The target is a FAD-binding PCMH-type domain-containing protein from a marine sediment metagenome.

Target sequence: MNKISYRHLPRFDHLEPKTVEEVCSLLSKYKGEAKVIAGGTDLLPAMRNRKLTPGYIINIKPIANLDYIDYDDTEGLRIGALATLCDIETSPVIREKFPMIADAASKIGTPQVRNTGTIGGNLCNAAPSADTAPPLIGLGARAKINGPNKERIIALEEFFTGPGQTVLQAGEILTEIQIPNPLPYSPRG

Starting minibinder: EEEPYIIFIDVEGDYVFGFLWVGEDVFMLETELESDDDEEVERKIRLLRRELRKIAERYYEEERRRQ

The two are predicted to dock like this:
Amino acid sequence: MNKISYRHLPRFDHLEPKTVEEVCSLLSKYKGEAKVIAGGTDLLPAMRNRKLTPGYIINIKPIANLDYIDYDDTEGLRIGALATLCDIETSPVIREKFPMIADAASKIGTPQVRNTGTIGGNLCNAAPSADTAPPLIGLGARAKINGPNKERIIALEEFFTGPGQTVLQAGEILTEIQIPNPLPYSPRG
Amino acid sequence: EEEPYIIFIDVEGDYVFGFLWVGEDVFMLETELESDDDEEVERKIRLLRRELRKIAERYYEEERRRQ
């Protein structure tokens, strides 16, 4: 009745850092040997098939205070990278003030996919079918990127360098998406 | 004296994945979600945790026989 597939995999370690600083440190230390688990990254299926065999998996899902959706009348909307697609789809403030973002999230996969997938995982996967990027770019979104010694904020449009590719350097991680309020003299928004 | 192992279970897409670190080995179990409700997810997580625990127990039974 319950079909369970079993595999013996190449050895790897599973790490659960508690802070963004620790994530950046681990990514700098292990570089190409480390991969991040954030939800919606397709990492686990790739490991199942041995398409990827990392030495380390860095699970950032338990990090506190990265799953927020915060709105401010002055600064606009801030979405933490670990906010789930389900949380974005159902957020009252997003549905009211930025409905195209909620609509984009609602079209991703199945409800199960949206319950575990995160906006950070979706954007960093950078698949051609990534459904959240176009409305975010159209709204002028910016990406906040944390590195080992610095953070940087860039236009989300500049975040992507090709299919499956982003501007993230070794030791860097996407932590927040920022969406500004419409300009004050824009009569329809 | 203890027989250590680590279990990690995660849901991605329509699947639940379970990993077991025991000794020098890593094992993975995978099962498909048959519905989208939370009870199905919890049921499959409990199923994989139980099966992974059984694998860890057998692993250490084999270790003891080799000694």

All structures and binding effects here are model predictions, and experiments might show something different.

## Candidate 1

Binder Phe27, in the third strand, rests against target Tyr6 and His8. What does Phe27→Tyr do?

Prediction: It scores below the starting design, which remains the parent sequence. Tyrosine keeps the Tyr6 contact but loses His8, suggesting that the added hydroxyl fits poorly.

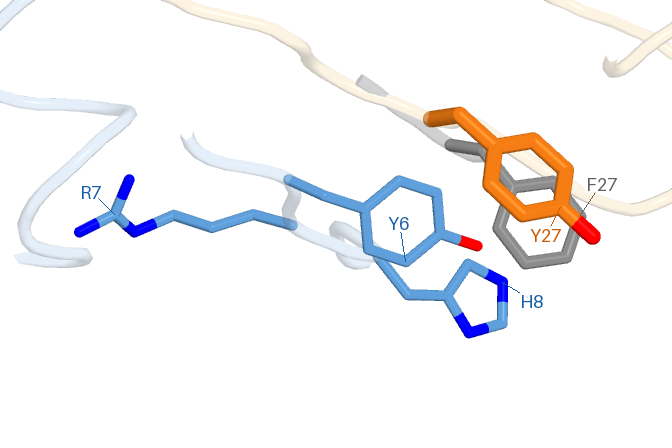
Phe27→Tyr beside target Tyr6, Arg7 and His8, with the old side chain gray, the new one orange and target residues blue. Dashes in these pictures mark polar contacts in a single prediction; only those that persist from model to model count as bonds in the text.

## Candidate 2

In the first strand, binder Ile6 has no consistent target contact. Does Ile6→Arg matter?

Prediction: This candidate scores above the parent sequence and replaces it. Arginine only grazes target His14, which explains little. The benefit may be indirect, as binder Glu12 and Gly13 form new hydrogen bonds to target Gly40 and Thr116, respectively.

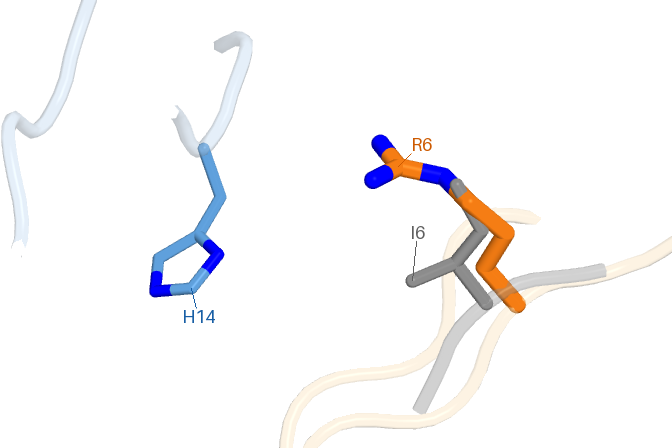
Ile6→Arg near target His14.

## Candidate 3

Binder loop residue Ser35 brushes target Gln112. How does Ser35→Ile fare?

Prediction: The two score about level, so serine stays. Isoleucine also only skims Gln112, apparently finding little surface to bury.

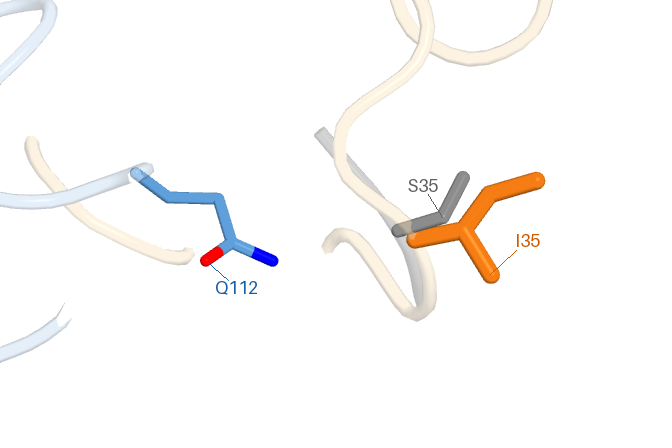
Ser35→Ile near target Gln112.

## Candidate 4

In the binder's loops, Asp14 hydrogen-bonds to target Thr110, Gly23's backbone bonds to Arg11, and Glu34 lies against Met1. What follows from Asp14→Asn + Gly23→Met + Glu34→Gln?

Prediction: The combination scores below the parent sequence and is dropped. Both hydrogen bonds survive, while the Met1 contact fades. Losing negative charge or glycine's flexibility could be responsible, but no mutation is isolated.

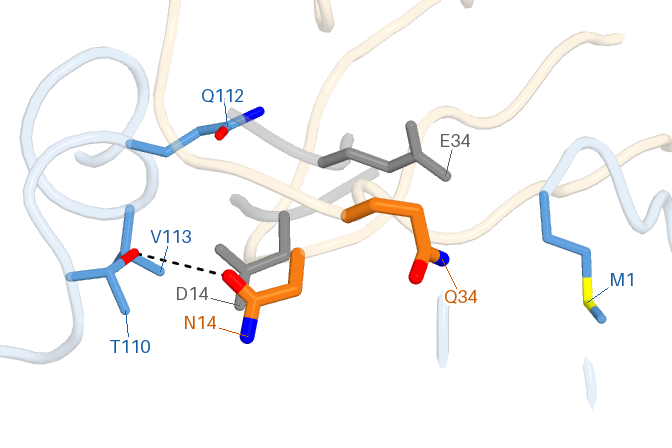
Asp14→Asn and Glu34→Gln with target Met1, Thr110, Gln112 and Val113.

## Candidate 5

Binder Glu30, in the third strand, pairs its backbone with target Ser5 and forms a salt bridge with Arg48. What happens with Glu30→Val?

Prediction: The score hardly moves, and the parent sequence stands. Valine keeps the backbone pairing and leans on Arg48. Added packing by binder Phe17 and Met28 may offset the lost salt bridge.

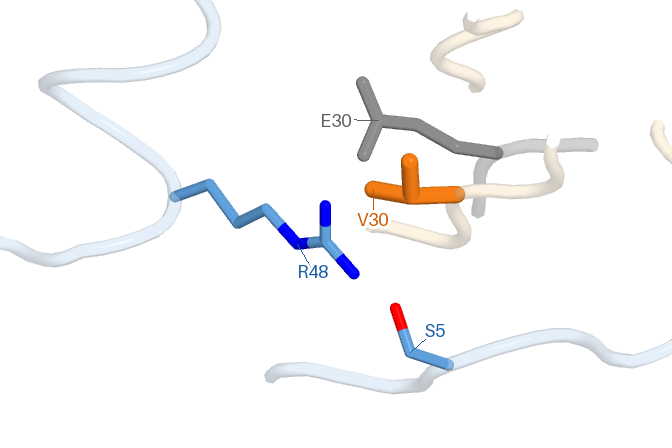
Glu30→Val with target Ser5 and Arg48.

## Candidate 6

Binder Val11, in the first strand, sits against target Thr116. What is the effect of Val11→Pro?

Prediction: It scores far below the parent sequence and is discarded. Proline meets target Gly40 and Thr41 instead, while binder Asp10 loses its salt bridge to Lys61 and Glu12 its bond to Gly40. Rigid and lacking an amide hydrogen, proline probably distorts the strand.

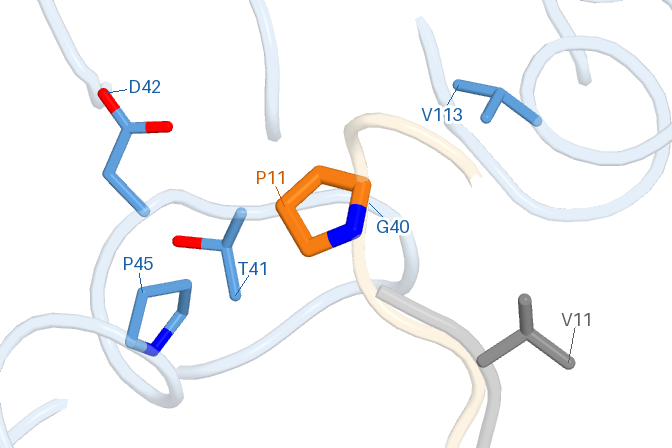
Val11→Pro, with the old binder laid onto the new pose, near target Gly40, Thr41, Asp42, Pro45 and Val113.

## Candidate 7

Binder Glu30 still contacts target Ser5 and Arg48. How does Glu30→Ala compare?

Prediction: It scores on a par with the parent sequence, which is kept. Alanine preserves the Ser5 pairing and touches Arg48, again suggesting that the salt bridge is dispensable.

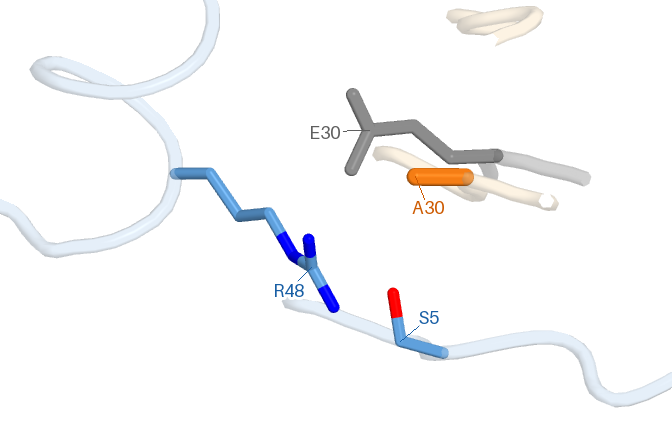
Glu30→Ala with target Ser5 and Arg48.

## Candidate 8

Binder Arg6 grazes target His14, Phe27 covers Tyr6 and His8, and the helix residue Ile55 also meets Tyr6. What comes of Arg6→Tyr + Phe27→Val + Ile55→Pro?

Prediction: Scoring far below the parent sequence, this candidate is set aside. No reliable binding arrangement emerges. Proline may break the helix and valine may leave target Tyr6 poorly covered, though the mutations' effects cannot be separated.

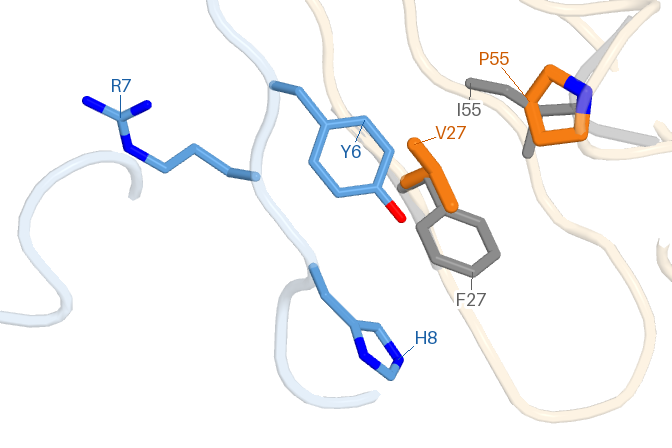
Phe27→Val and Ile55→Pro, laid onto the earlier design's pose, near target Tyr6, Arg7 and His8.

## Candidate 9

The backbone of binder loop residue Gly13 hydrogen-bonds to target Thr116. What does Gly13→Ser change?

Prediction: Serine scores below glycine and is not kept. The Thr116 bond gives way to glancing contacts with target Asp42, Pro45 and Val113. Even a small side chain may push this loop out of position.

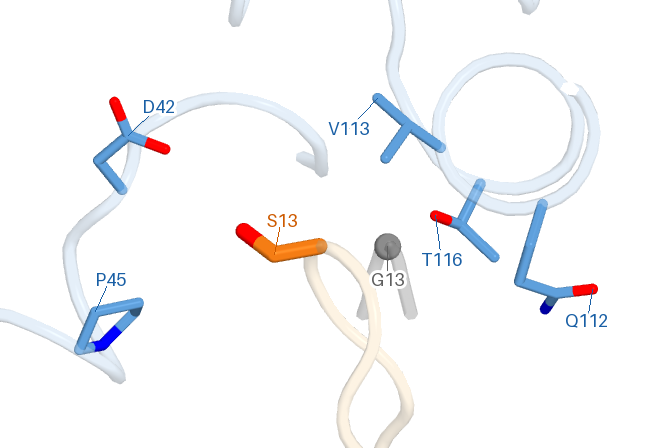
Gly13→Ser among target Asp42, Pro45, Gln112, Val113 and Thr116.

## Candidate 10

Binder Glu30 pairs with target Ser5 and offers its charge to Arg48. Where does Glu30→Ser land?

Prediction: It scores above the parent sequence and is carried forward. Serine retains the backbone pairing and hydrogen-bonds to Arg48. Valine and alanine lack a hydroxyl, and glutamate is longer and more flexible, so a short polar group may suit this spot.

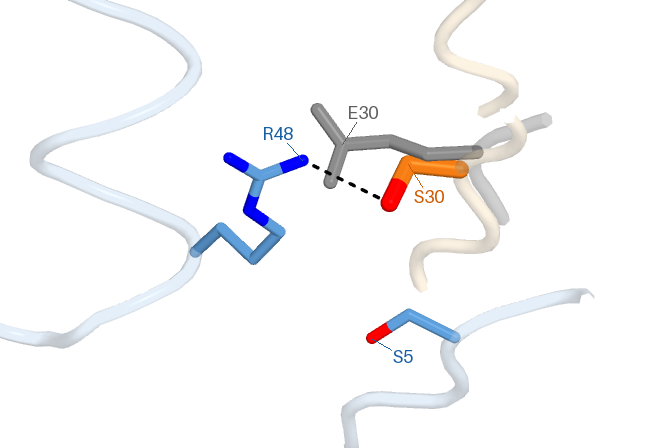
Glu30→Ser with target Ser5 and Arg48.

## Candidate 11

In the second strand, binder Tyr15 lies against target Arg48. What about Tyr15→Glu?

Prediction: Little changes in the score, and tyrosine stays. Glutamate forms a salt bridge with Arg48, apparently an even trade for the ring's packing.

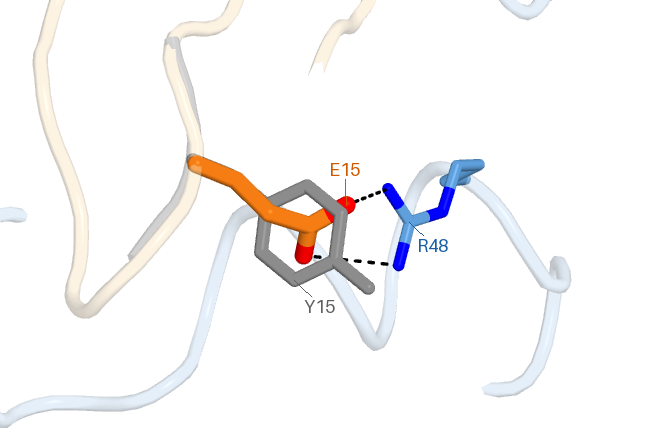
Tyr15→Glu beside target Arg48.

## Candidate 12

Binder Asp10, in the first strand, touches target Leu44 and forms a salt bridge with Lys61. The binder's loop residue Asp36 skims target Pro111 and Gln112, and its helix residue Lys44 skims Asn2. How does Asp10→Tyr + Asp36→Pro + Lys44→Leu perform?

Prediction: The trio scores above the parent sequence and takes its place. Tyr10 packs against target Ile37, Leu44 and Lys61, Pro36 settles onto Pro111 and Gln112, and the binder's new leucine meets Asn2. Binder Asp14 and Leu33 also gain hydrogen bonds to Gln112. Fuller packing probably helps, but no single mutation can be credited.

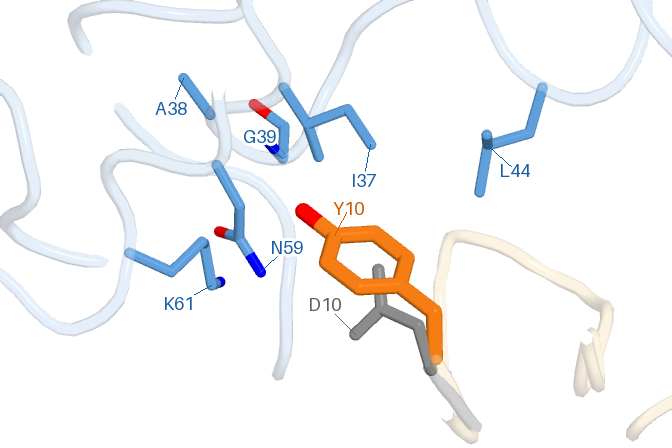
Asp10→Tyr among target Ile37, Ala38, Gly39, Leu44, Asn59 and Lys61.

## Candidate 13

From the helix, binder Arg43 hydrogen-bonds to target Asn2. Does Arg43→Lys make a difference?

Prediction: The scores are similar, so arginine remains. Lysine makes no lasting target contact, implying that the Asn2 bond contributes little.

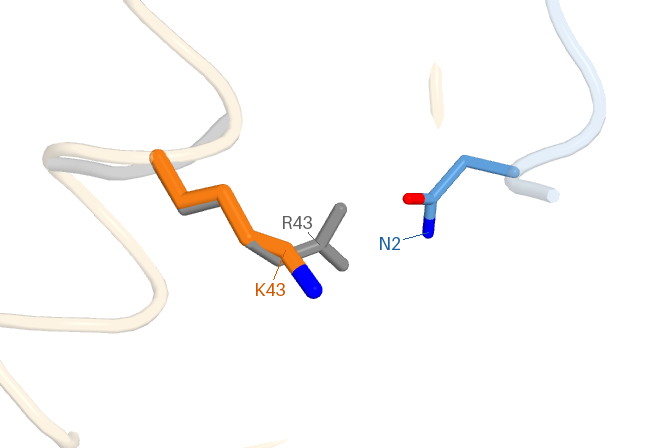
Arg43→Lys near target Asn2.

## Candidate 14

Binder loop residue Glu24 brushes target Arg11. In the third strand, Val26 pairs its backbone with target Leu9 and packs against Arg11 and Phe12, while Phe27 covers Tyr6 and His8. What results from Glu24→Arg + Val26→Asp + Phe27→Ala?

Prediction: The candidate scores far below the parent sequence and is dropped. It cannot be placed on the target with confidence. Plausible causes include repulsion from Arg11, a charge against Phe12 and the missing aromatic ring, but their shares are unknown.

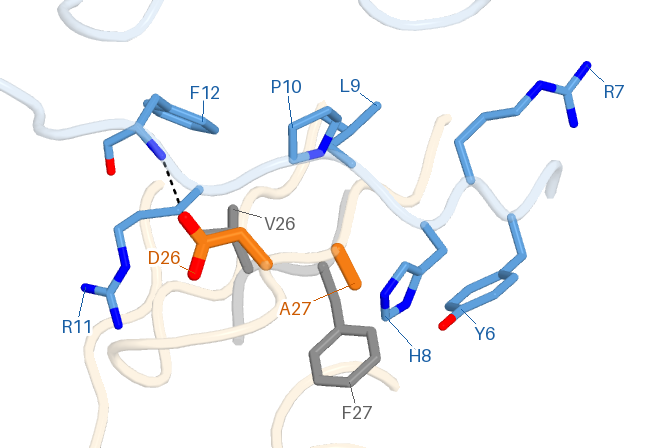
Val26→Asp and Phe27→Ala along target Tyr6 through Phe12.

## Candidate 15

Binder Phe8, in the first strand, rests on target His14. How does Phe8→Leu do?

Prediction: It scores about the same, leaving the parent sequence in place. Leucine also packs against His14, so an aromatic ring seems optional.

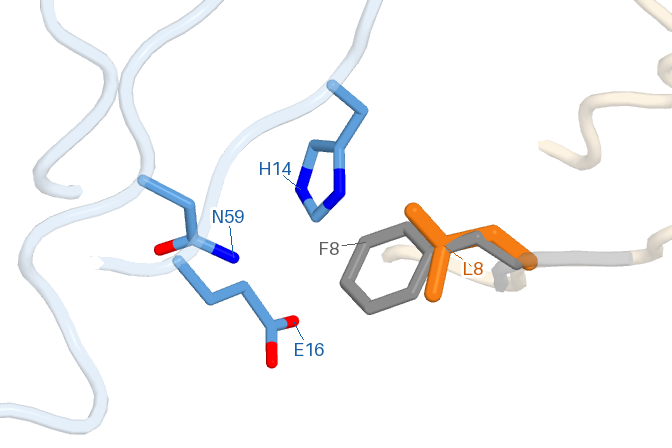
Phe8→Leu near target His14, Glu16 and Asn59.

## Candidate 16

Binder Phe8 touches target His14, Asp14 hydrogen-bonds to Thr110 and Gln112, and Asp25, in the third strand, bonds to His8. What does Phe8→Leu + Asp14→Leu + Asp25→Ser bring?

Prediction: This set scores below the parent sequence and is not adopted. Leu8 still meets target His14, Leu14 packs against Gln112 and Val113, and Ser25 touches His8, but the aspartates' hydrogen bonds are gone. Since Phe8→Leu alone is neutral, replacing one or both aspartates is the likelier cause.

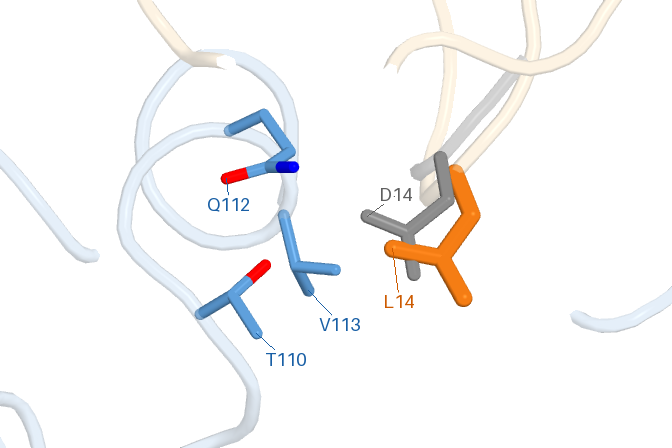
Asp14→Leu with target Thr110, Gln112 and Val113.

## What the predictions favor

The best design is candidate 12, which carries Ile6→Arg + Asp10→Tyr + Glu30→Ser + Asp36→Pro + Lys44→Leu. It scores far above the starting design, with a confidently predicted interface.

Final sequence: EEEPYRIFIYVEGDYVFGFLWVGEDVFMLSTELESPDDEEVERLIRLLRRELRKIAERYYEEERRRQ

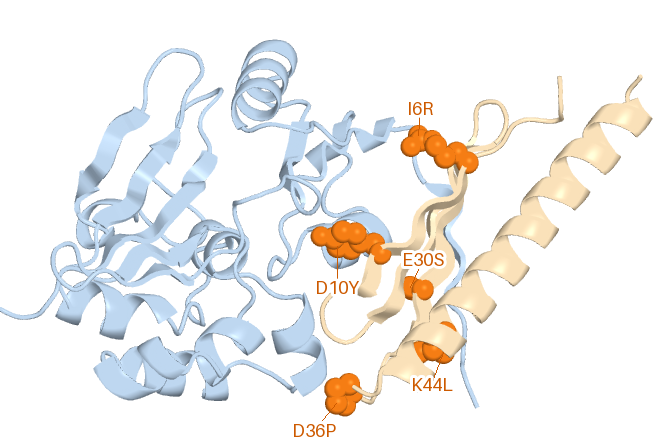
The final complex, with the target pale blue, the binder pale orange and side chains that differ from the start as orange spheres.

The predictions favor a binder strand that pairs through Val26, Met28 and Ser30 with target Leu9, Arg7 and Ser5. Binder Phe27, Leu29, Leu47, Leu48 and Ile55 supply hydrophobic cover around target Ile4 and Tyr6, while Phe17, Phe19 and Trp21 cover the surface from target Phe12 to Leu44.

Binder position 30 does best with a short hydroxyl side chain facing target Arg48. Valine at 11 and glycine at 13 suit the region by target Thr116, and hydrogen-bonding aspartates at 14 and 25 appear worth keeping. Arg6 helps for unclear reasons, while Tyr10, Pro36 and binder Leu44 are supported only as a group. Binder positions 8, 15, 35 and 43 tolerate the substitutions tried.

The predictions argue against proline at 11, serine at 13 and tyrosine at 27. They also disfavor combinations that remove the ring at 27 while putting a charge at 26 or proline in the helix.